# Side-chain edits in a minibinder against a transporter-associated domain

This site posed a mixed chemical problem: a strand edge needing backbone hydrogen bonds lay beside a surface where hydrophobic and charged side chains were interspersed. The target was a transporter-associated domain-containing protein from a marine sediment metagenome, possibly represented by a single domain. All structures and outcomes here are model predictions, untested by experiment.

Target sequence: MRIEEANEELGLELPEGEYETVAGFVLDLLGDIPKPGQKLKYKDLKLVITEMRGVKIEKILLTKERHAASAG

Starting binder: HIEAEVEGGELDFDFFLVLLALLRREAESPRPDPEKARRMLREIVRMAKKSRKMRRRAKRSFARIARRARKRKNRRLAMQIRVYRRMLQ

The 89-residue minibinder met the target through its first strand, the following loop and two helices. Each candidate was made from, and compared with, the best binder so far, called the working design. Edited residues always belong to the binder.

## 1. Position 1

Changing histidine 1 to lysine was predicted to be harmless, with no clear gain. The terminal histidine had only grazed target Thr63 and Lys64. Lysine rested against Thr63, while binder Arg25 lost its hydrogen bond to the backbone of target Asp28. The edit was not kept.

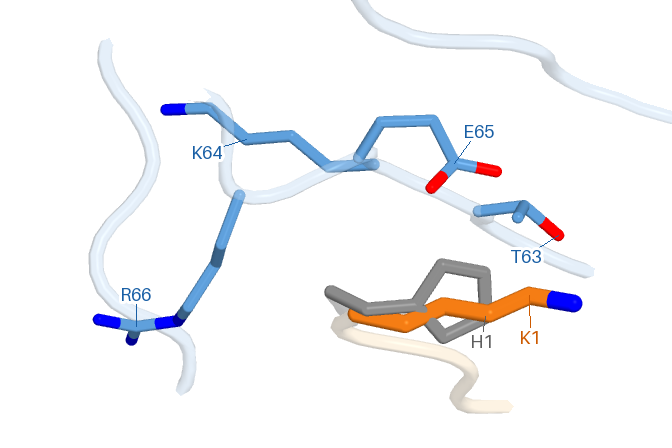
Histidine 1 to lysine near target Thr63 and Lys64, with the old side chain gray, the new one orange and target residues blue. Throughout, dashed lines are the polar contacts of just the one model drawn; some don't hold up in repeat predictions, and the text doesn't count them.

## 2. Positions 5 and 19

Glutamate 5 to aspartate, with leucine 19 to proline, was predicted to impair binding. On the strand, Glu5 had hydrogen-bonded to target Thr50 and lain against Lys59; in the first helix, Leu19 had contacted target Leu27 and Ile33. The candidate could not be placed reliably and was discarded. Aspartate's shorter reach or proline's disruption of the helix could have been responsible.

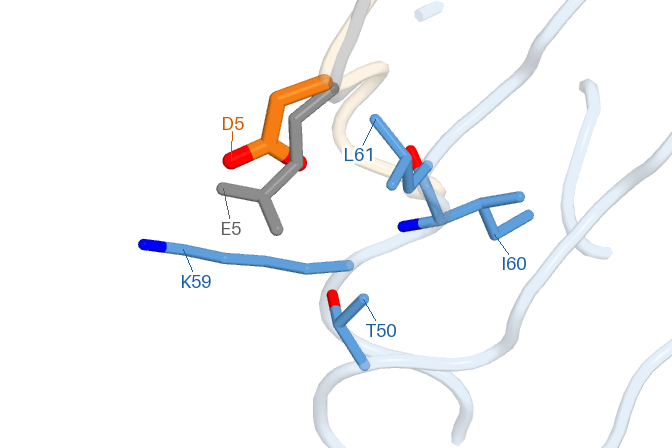
Glutamate 5 to aspartate near target Thr50 and Lys59.

## 3. Positions 10 and 18

With glutamate 10 to asparagine and valine 18 to asparagine, the modelled interaction got stronger. In the loop, Glu10 had merely brushed target Thr21. Asn10 hydrogen-bonded to it, packed against target Ala23 and made a backbone hydrogen bond to target Lys56, suggesting that a short, neutral amide fitted well there.

In the first helix, Asn18 retained target Leu27 but gave up valine's contacts with Tyr19 and Asp28. Binder Asp14 also lost contacts with target Tyr19, Glu20 and Thr21. Neither edit could be credited alone, and both entered the working design.

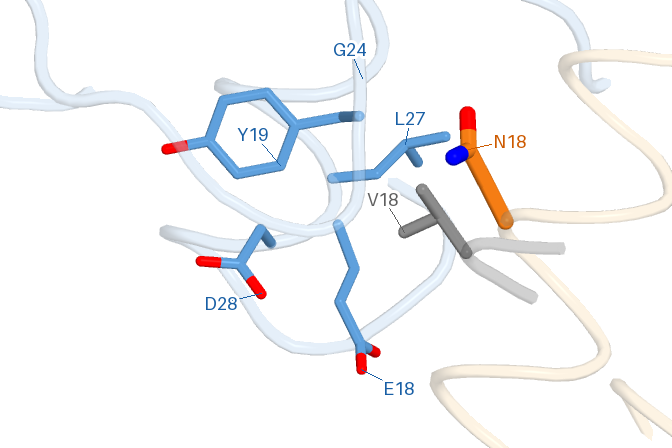
Valine 18 to asparagine near target Tyr19, Leu27 and Asp28.

## 4. Positions 6 and 43

Valine 6 to leucine, with glutamate 43 to leucine, produced a large predicted loss. Val6 had nestled against target Met1, Val22 and Leu62 while its backbone paired with Ile60. Glu43, in the second helix, had lain against target Ile33 and Val55. No dependable complex emerged, perhaps because leucine at 6 was too bulky or less suited to a strand. Both edits were dropped.

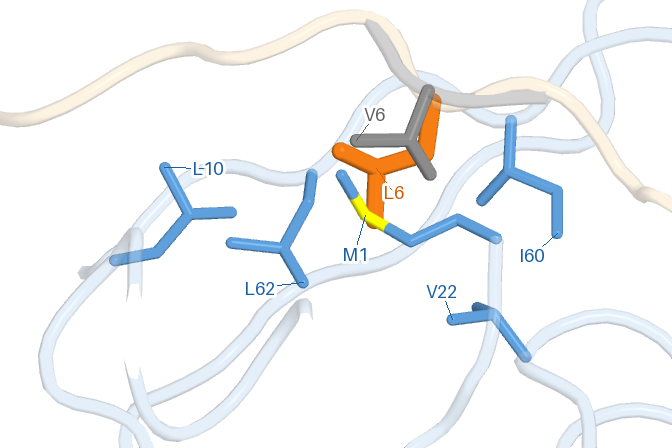
Valine 6 to leucine near target Met1, Val22 and Leu62.

## 5. Positions 6 and 22

Valine 6 to serine and leucine 22 to asparagine were together predicted to be very harmful. The binding geometry became uncertain, and neither was retained. Serine offered little nonpolar surface for valine's hydrophobic partners, while asparagine replaced a first-helix leucine that had covered target Gly31 and Asp32. Either could have loosened the fit.

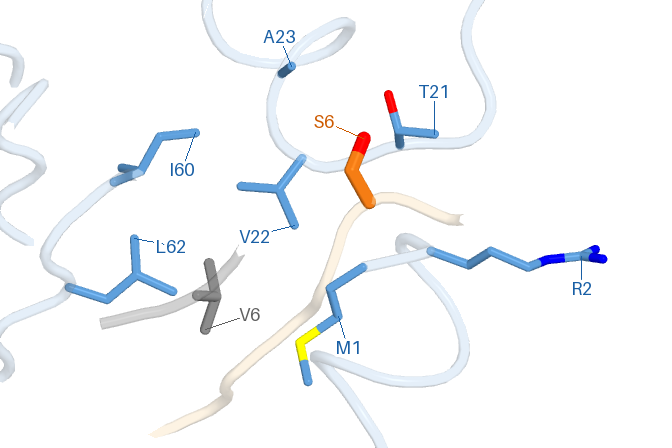
Valine 6 to serine, overlaid on the earlier pose, near target Met1, Val22 and Leu62.

## 6. Positions 6 and 15

The modelled interaction got much weaker with valine 6 to glutamate and phenylalanine 15 to leucine. The candidate lacked a credible placement and was rejected. Glutamate would have put a charge among hydrophobic residues, and leucine removed a first-helix ring that had spanned target Leu27, Val55 and Lys56. Position 6 appeared sensitive, although it was never edited alone.

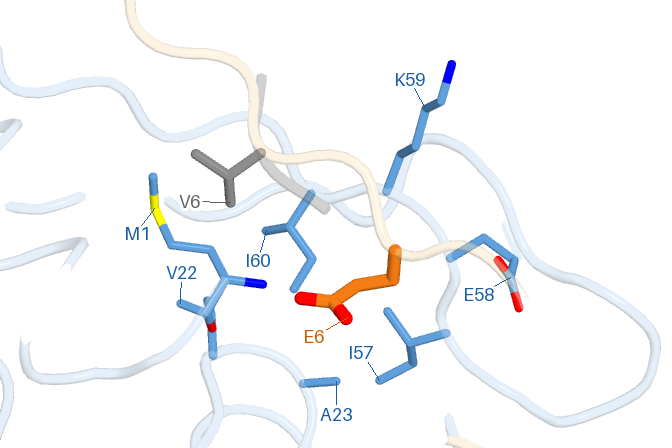
Valine 6 to glutamate, overlaid on the earlier pose, near target Met1, Val22 and Ile60.

## 7. Position 2

Isoleucine 2 to glutamate was predicted to be tolerated, without advantage. The strand kept its backbone hydrogen bond to target Lys64 but no longer packed against that residue, suggesting that the backbone mattered more than the side chain. Isoleucine stayed.

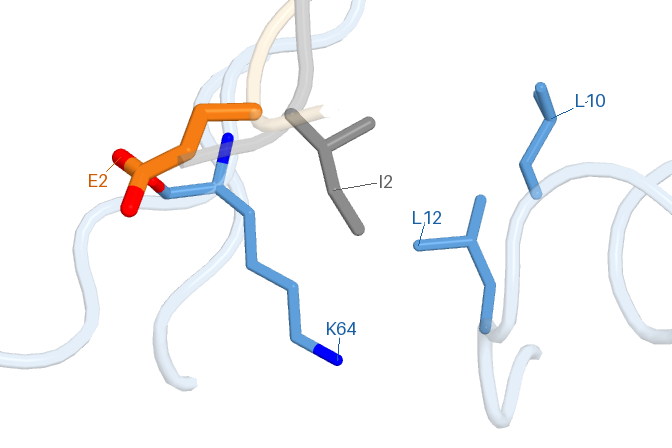
Isoleucine 2 to glutamate near target Lys64.

## 8. Positions 4 and 10

Alanine 4 to glycine, with asparagine 10 to glycine, gave a predicted loss. Backbone hydrogen bonds to target Leu62 and Lys56 survived. However, position 4 on the strand no longer touched target Leu10, and position 10 lost target Thr21 and Ala23. Missing side chains and added flexibility probably both contributed, and the pair was set aside.

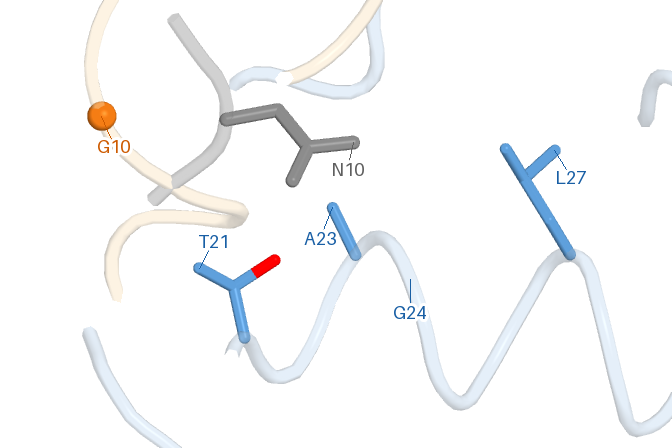
Asparagine 10 to glycine near target Thr21 and Ala23.

## 9. Position 7

Glutamate 7 to glycine was predicted to be damaging. It removed a like charge near target Glu58 and preserved the backbone bond to target Met1, but binder Asn10 lost its contacts with target Ala23 and Lys56. A glycine directly before the binder's Gly8 and Gly9 may have left the loop too mobile. Glutamate was retained.

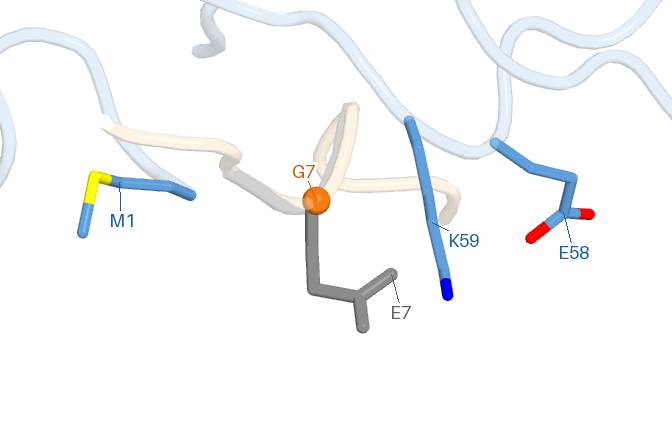
Glutamate 7 to glycine near target Met1 and Glu58.

## 10. Positions 7 and 10

Combining glutamate 7 to glycine with asparagine 10 to glutamate was predicted to impair binding severely. No trustworthy arrangement was found, and the candidate was abandoned. The starting binder had accommodated Glu10, so the likelier explanation was that giving up asparagine's contacts compounded the effect of glycine at 7.

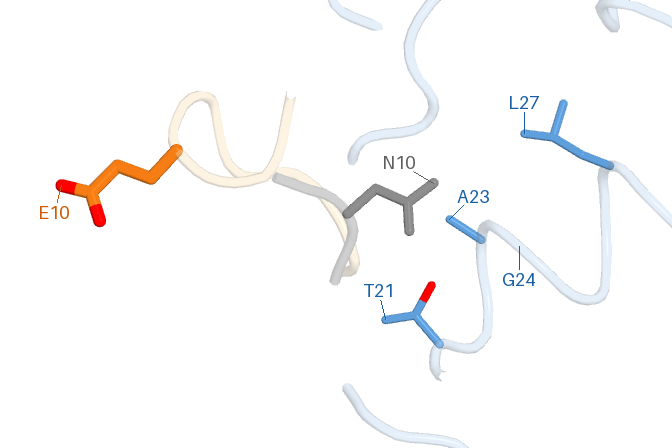
Asparagine 10 to glutamate, overlaid on the earlier pose, near target Thr21 and Ala23.

## 11. Positions 9 and 43

Glycine 9 to serine and glutamate 43 to isoleucine left predicted binding about unchanged. The loop's faint contacts shifted from target Met1 and Thr21 to Ala23, Lys56 and Ile57, while binder Gly8 and Asn10 lost contacts with Ala23. Ile43 touched target Val55 but no longer Ile33, so its hydrophobicity brought no evident extra packing. Neither edit was adopted.

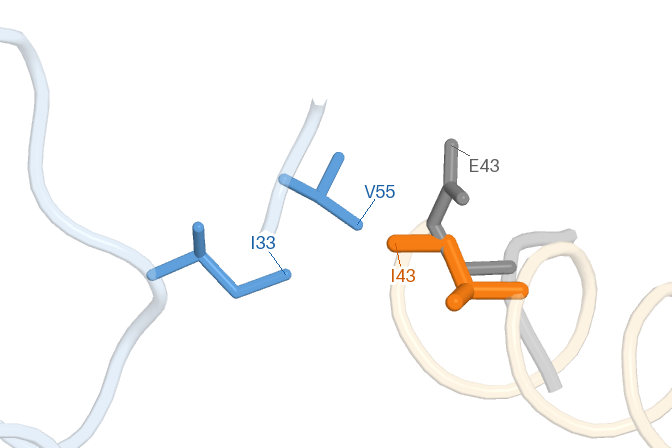
Glutamate 43 to isoleucine near target Ile33 and Val55.

## 12. Position 12

Aspartate 12 to asparagine caused a large predicted loss. Asp12, early in the first helix, had formed a salt bridge with target Lys56; with asparagine, the complex could not be modelled convincingly. Because the two side chains are similar in size, the result pointed to the negative charge. Aspartate was kept.

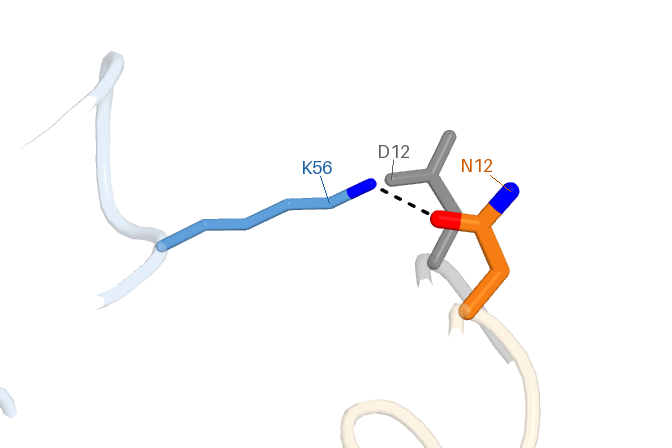
Aspartate 12 to asparagine near target Lys56.

## 13. Positions 10 and 22

Asparagine 10 to glutamate, with leucine 22 to proline, was predicted to be highly damaging. The binder's placement was unresolved, and both edits were rejected. They removed the amide that had bonded to target Thr21 and the leucine that had covered target Gly31 and Asp32. Proline may also have distorted the helix.

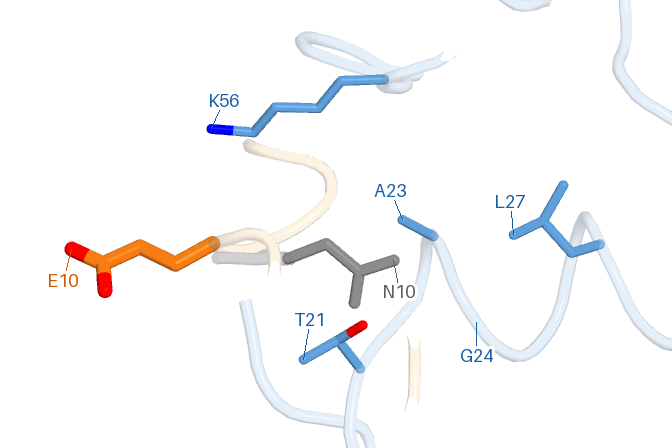
Asparagine 10 to glutamate near target Thr21, Ala23 and Lys56.

## 14. Position 40

Methionine 40 to phenylalanine was predicted to be advantageous. From the second helix, methionine had scarcely reached target Gly31 and Asp32, whereas phenylalanine packed against Asp32 and Ile33. The broad, rigid ring probably covered this target loop more effectively. The candidate became the working design.

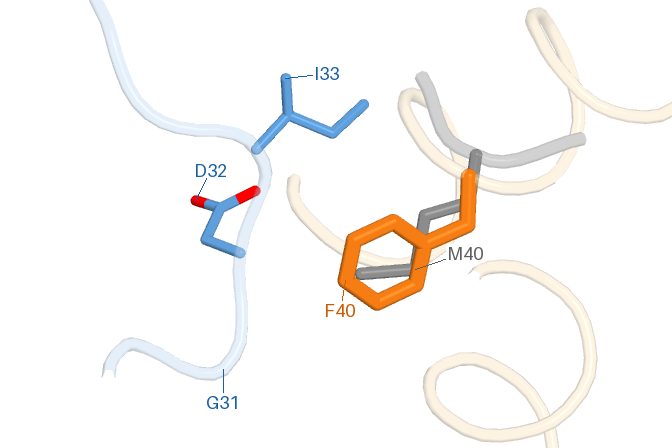
Methionine 40 to phenylalanine near target Gly31, Asp32 and Ile33.

## 15. Position 24

With arginine 24 to isoleucine, the modelled interaction got weaker. Arginine had reached from the first helix to form a salt bridge with target Glu18. Isoleucine, short and uncharged, made no persistent contact with the target, which plausibly explained the loss. Arginine remained.

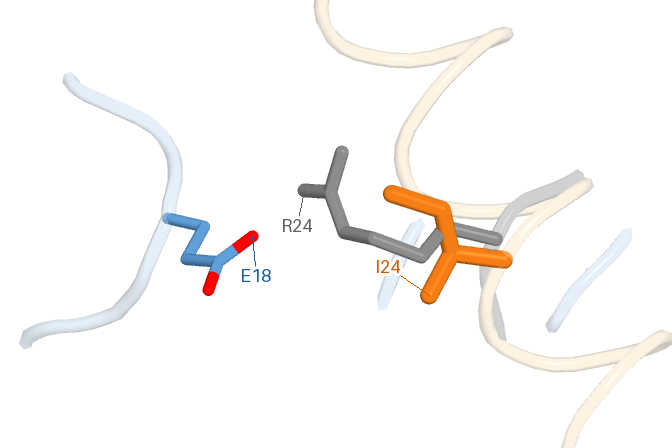
Arginine 24 to isoleucine near target Glu18.

## 16. Positions 4 and 39

Alanine 4 to glutamate and arginine 39 to methionine were predicted to be strongly harmful together. The candidate had no well-defined binding mode and was discarded. One edit placed a charge where alanine had met target Leu10; the other removed the second helix's salt bridge to target Asp32. Their contributions could not be separated.

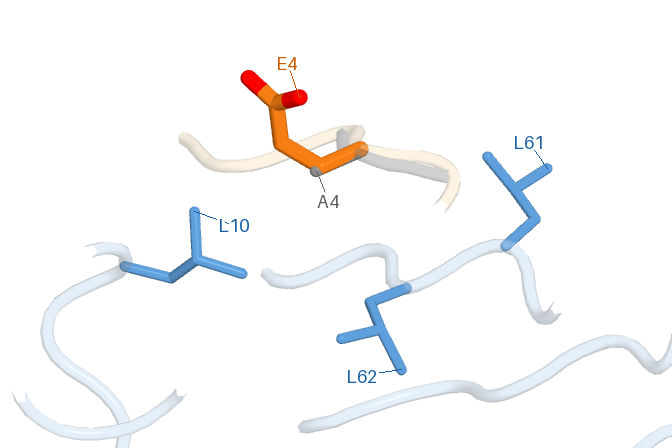
Alanine 4 to glutamate near target Leu10 and Leu62.

## 17. Positions 3 and 4

Glutamate 3 to arginine, with alanine 4 to valine, yielded a predicted gain. Arg3 lay against target Leu61, which glutamate had only skimmed. Val4 preserved the contact with target Leu10 and the backbone bond to Leu62. Arginine's long aliphatic stem and valine's preference for strands may each have helped, and both were carried forward.

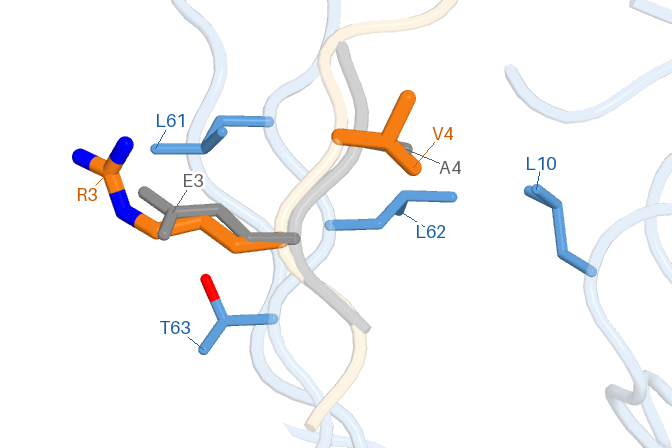
Glutamate 3 to arginine and alanine 4 to valine near target Leu10, Leu61 and Leu62.

## 18. Position 47

Methionine 47 to leucine was predicted to improve binding. Neither residue made lasting contact with the target from this second-helix position. Elsewhere, binder Ala21 gained contact with target Glu18, and binder Leu22 lost target Asp32. These shifts did not clearly explain the gain, which may have come from packing within the binder. Leucine joined the working design.

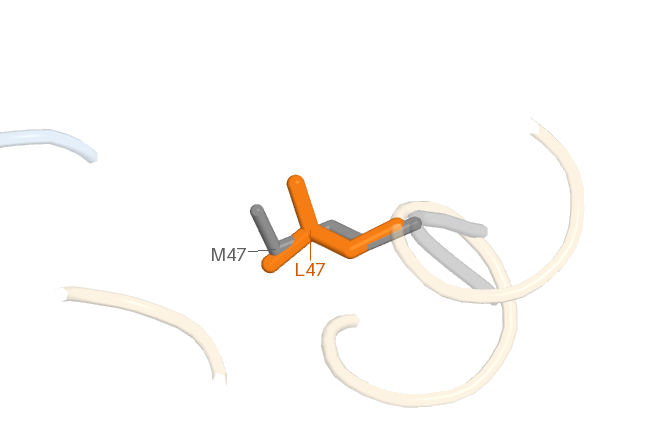
Methionine 47 to leucine, with no target residue close enough to be drawn.

## 19. Position 2

Isoleucine 2 to glutamate, on the updated working design, was again predicted to be harmless but no better. Packing against target Lys64 disappeared while the backbone bond persisted. Binder Arg3 and Val4 gained contacts with target Thr63 and Leu62, respectively, possibly compensating. The edit was not kept.

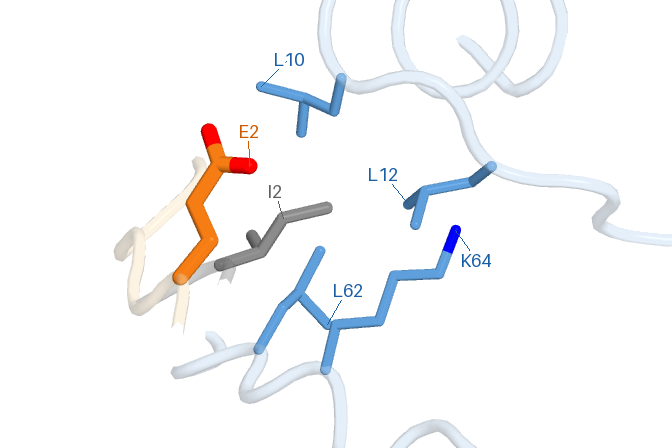
Isoleucine 2 to glutamate near target Leu62 and Lys64.

## What the predictions favor at this site

Candidate 18 was the best overall, with a confidently modelled interface and much better predicted binding than the start. It carried Arg3, Val4, Asn10, Asn18, Phe40 and Leu47.

Final binder: HIRVEVEGGNLDFDFFLNLLALLRREAESPRPDPEKARRFLREIVRLAKKSRKMRRRAKRSFARIARRARKRKNRRLAMQIRVYRRMLQ

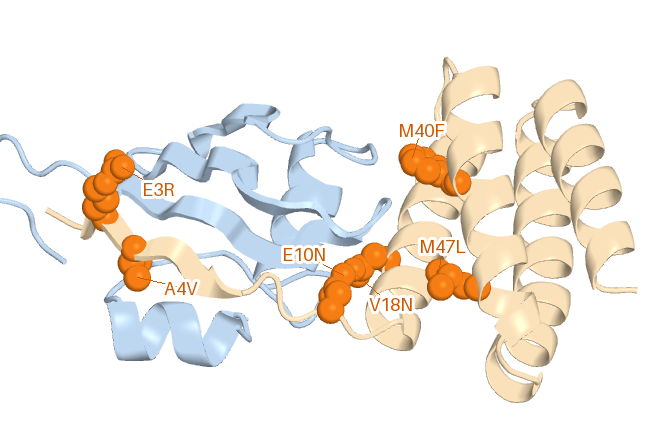
The final complex, with the target pale blue, the binder pale orange and side chains that differ from the start as orange spheres.

The predictions favored a binder strand paired with target Ile60, Leu62 and Lys64, with compact hydrophobic side chains at binder positions 4 and 6 and arginine at 3. In the loop, they favored Asn10 against target Thr21 and Ala23. These preferences came from combined edits and were correspondingly less certain.

Single edits supported a negative charge at binder position 12 for target Lys56, a positive charge at 24 for target Glu18, an aromatic ring at 40 over target Asp32 and Ile33, and leucine at 47 behind the interface. Binder Phe15, Leu19 and Leu22 supplied further packing around target Leu27 and Ile33, and binder Arg25 and Arg39 paired with target Asp28 and Asp32. Binder positions 1 and 2 tolerated the changes tried.

The predictions argued against glycine at 7 and against removing the salt bridges at 12 and 24. More tentatively, they disfavored replacing Val6, placing glycine or a charge at 4, and putting proline in the first helix.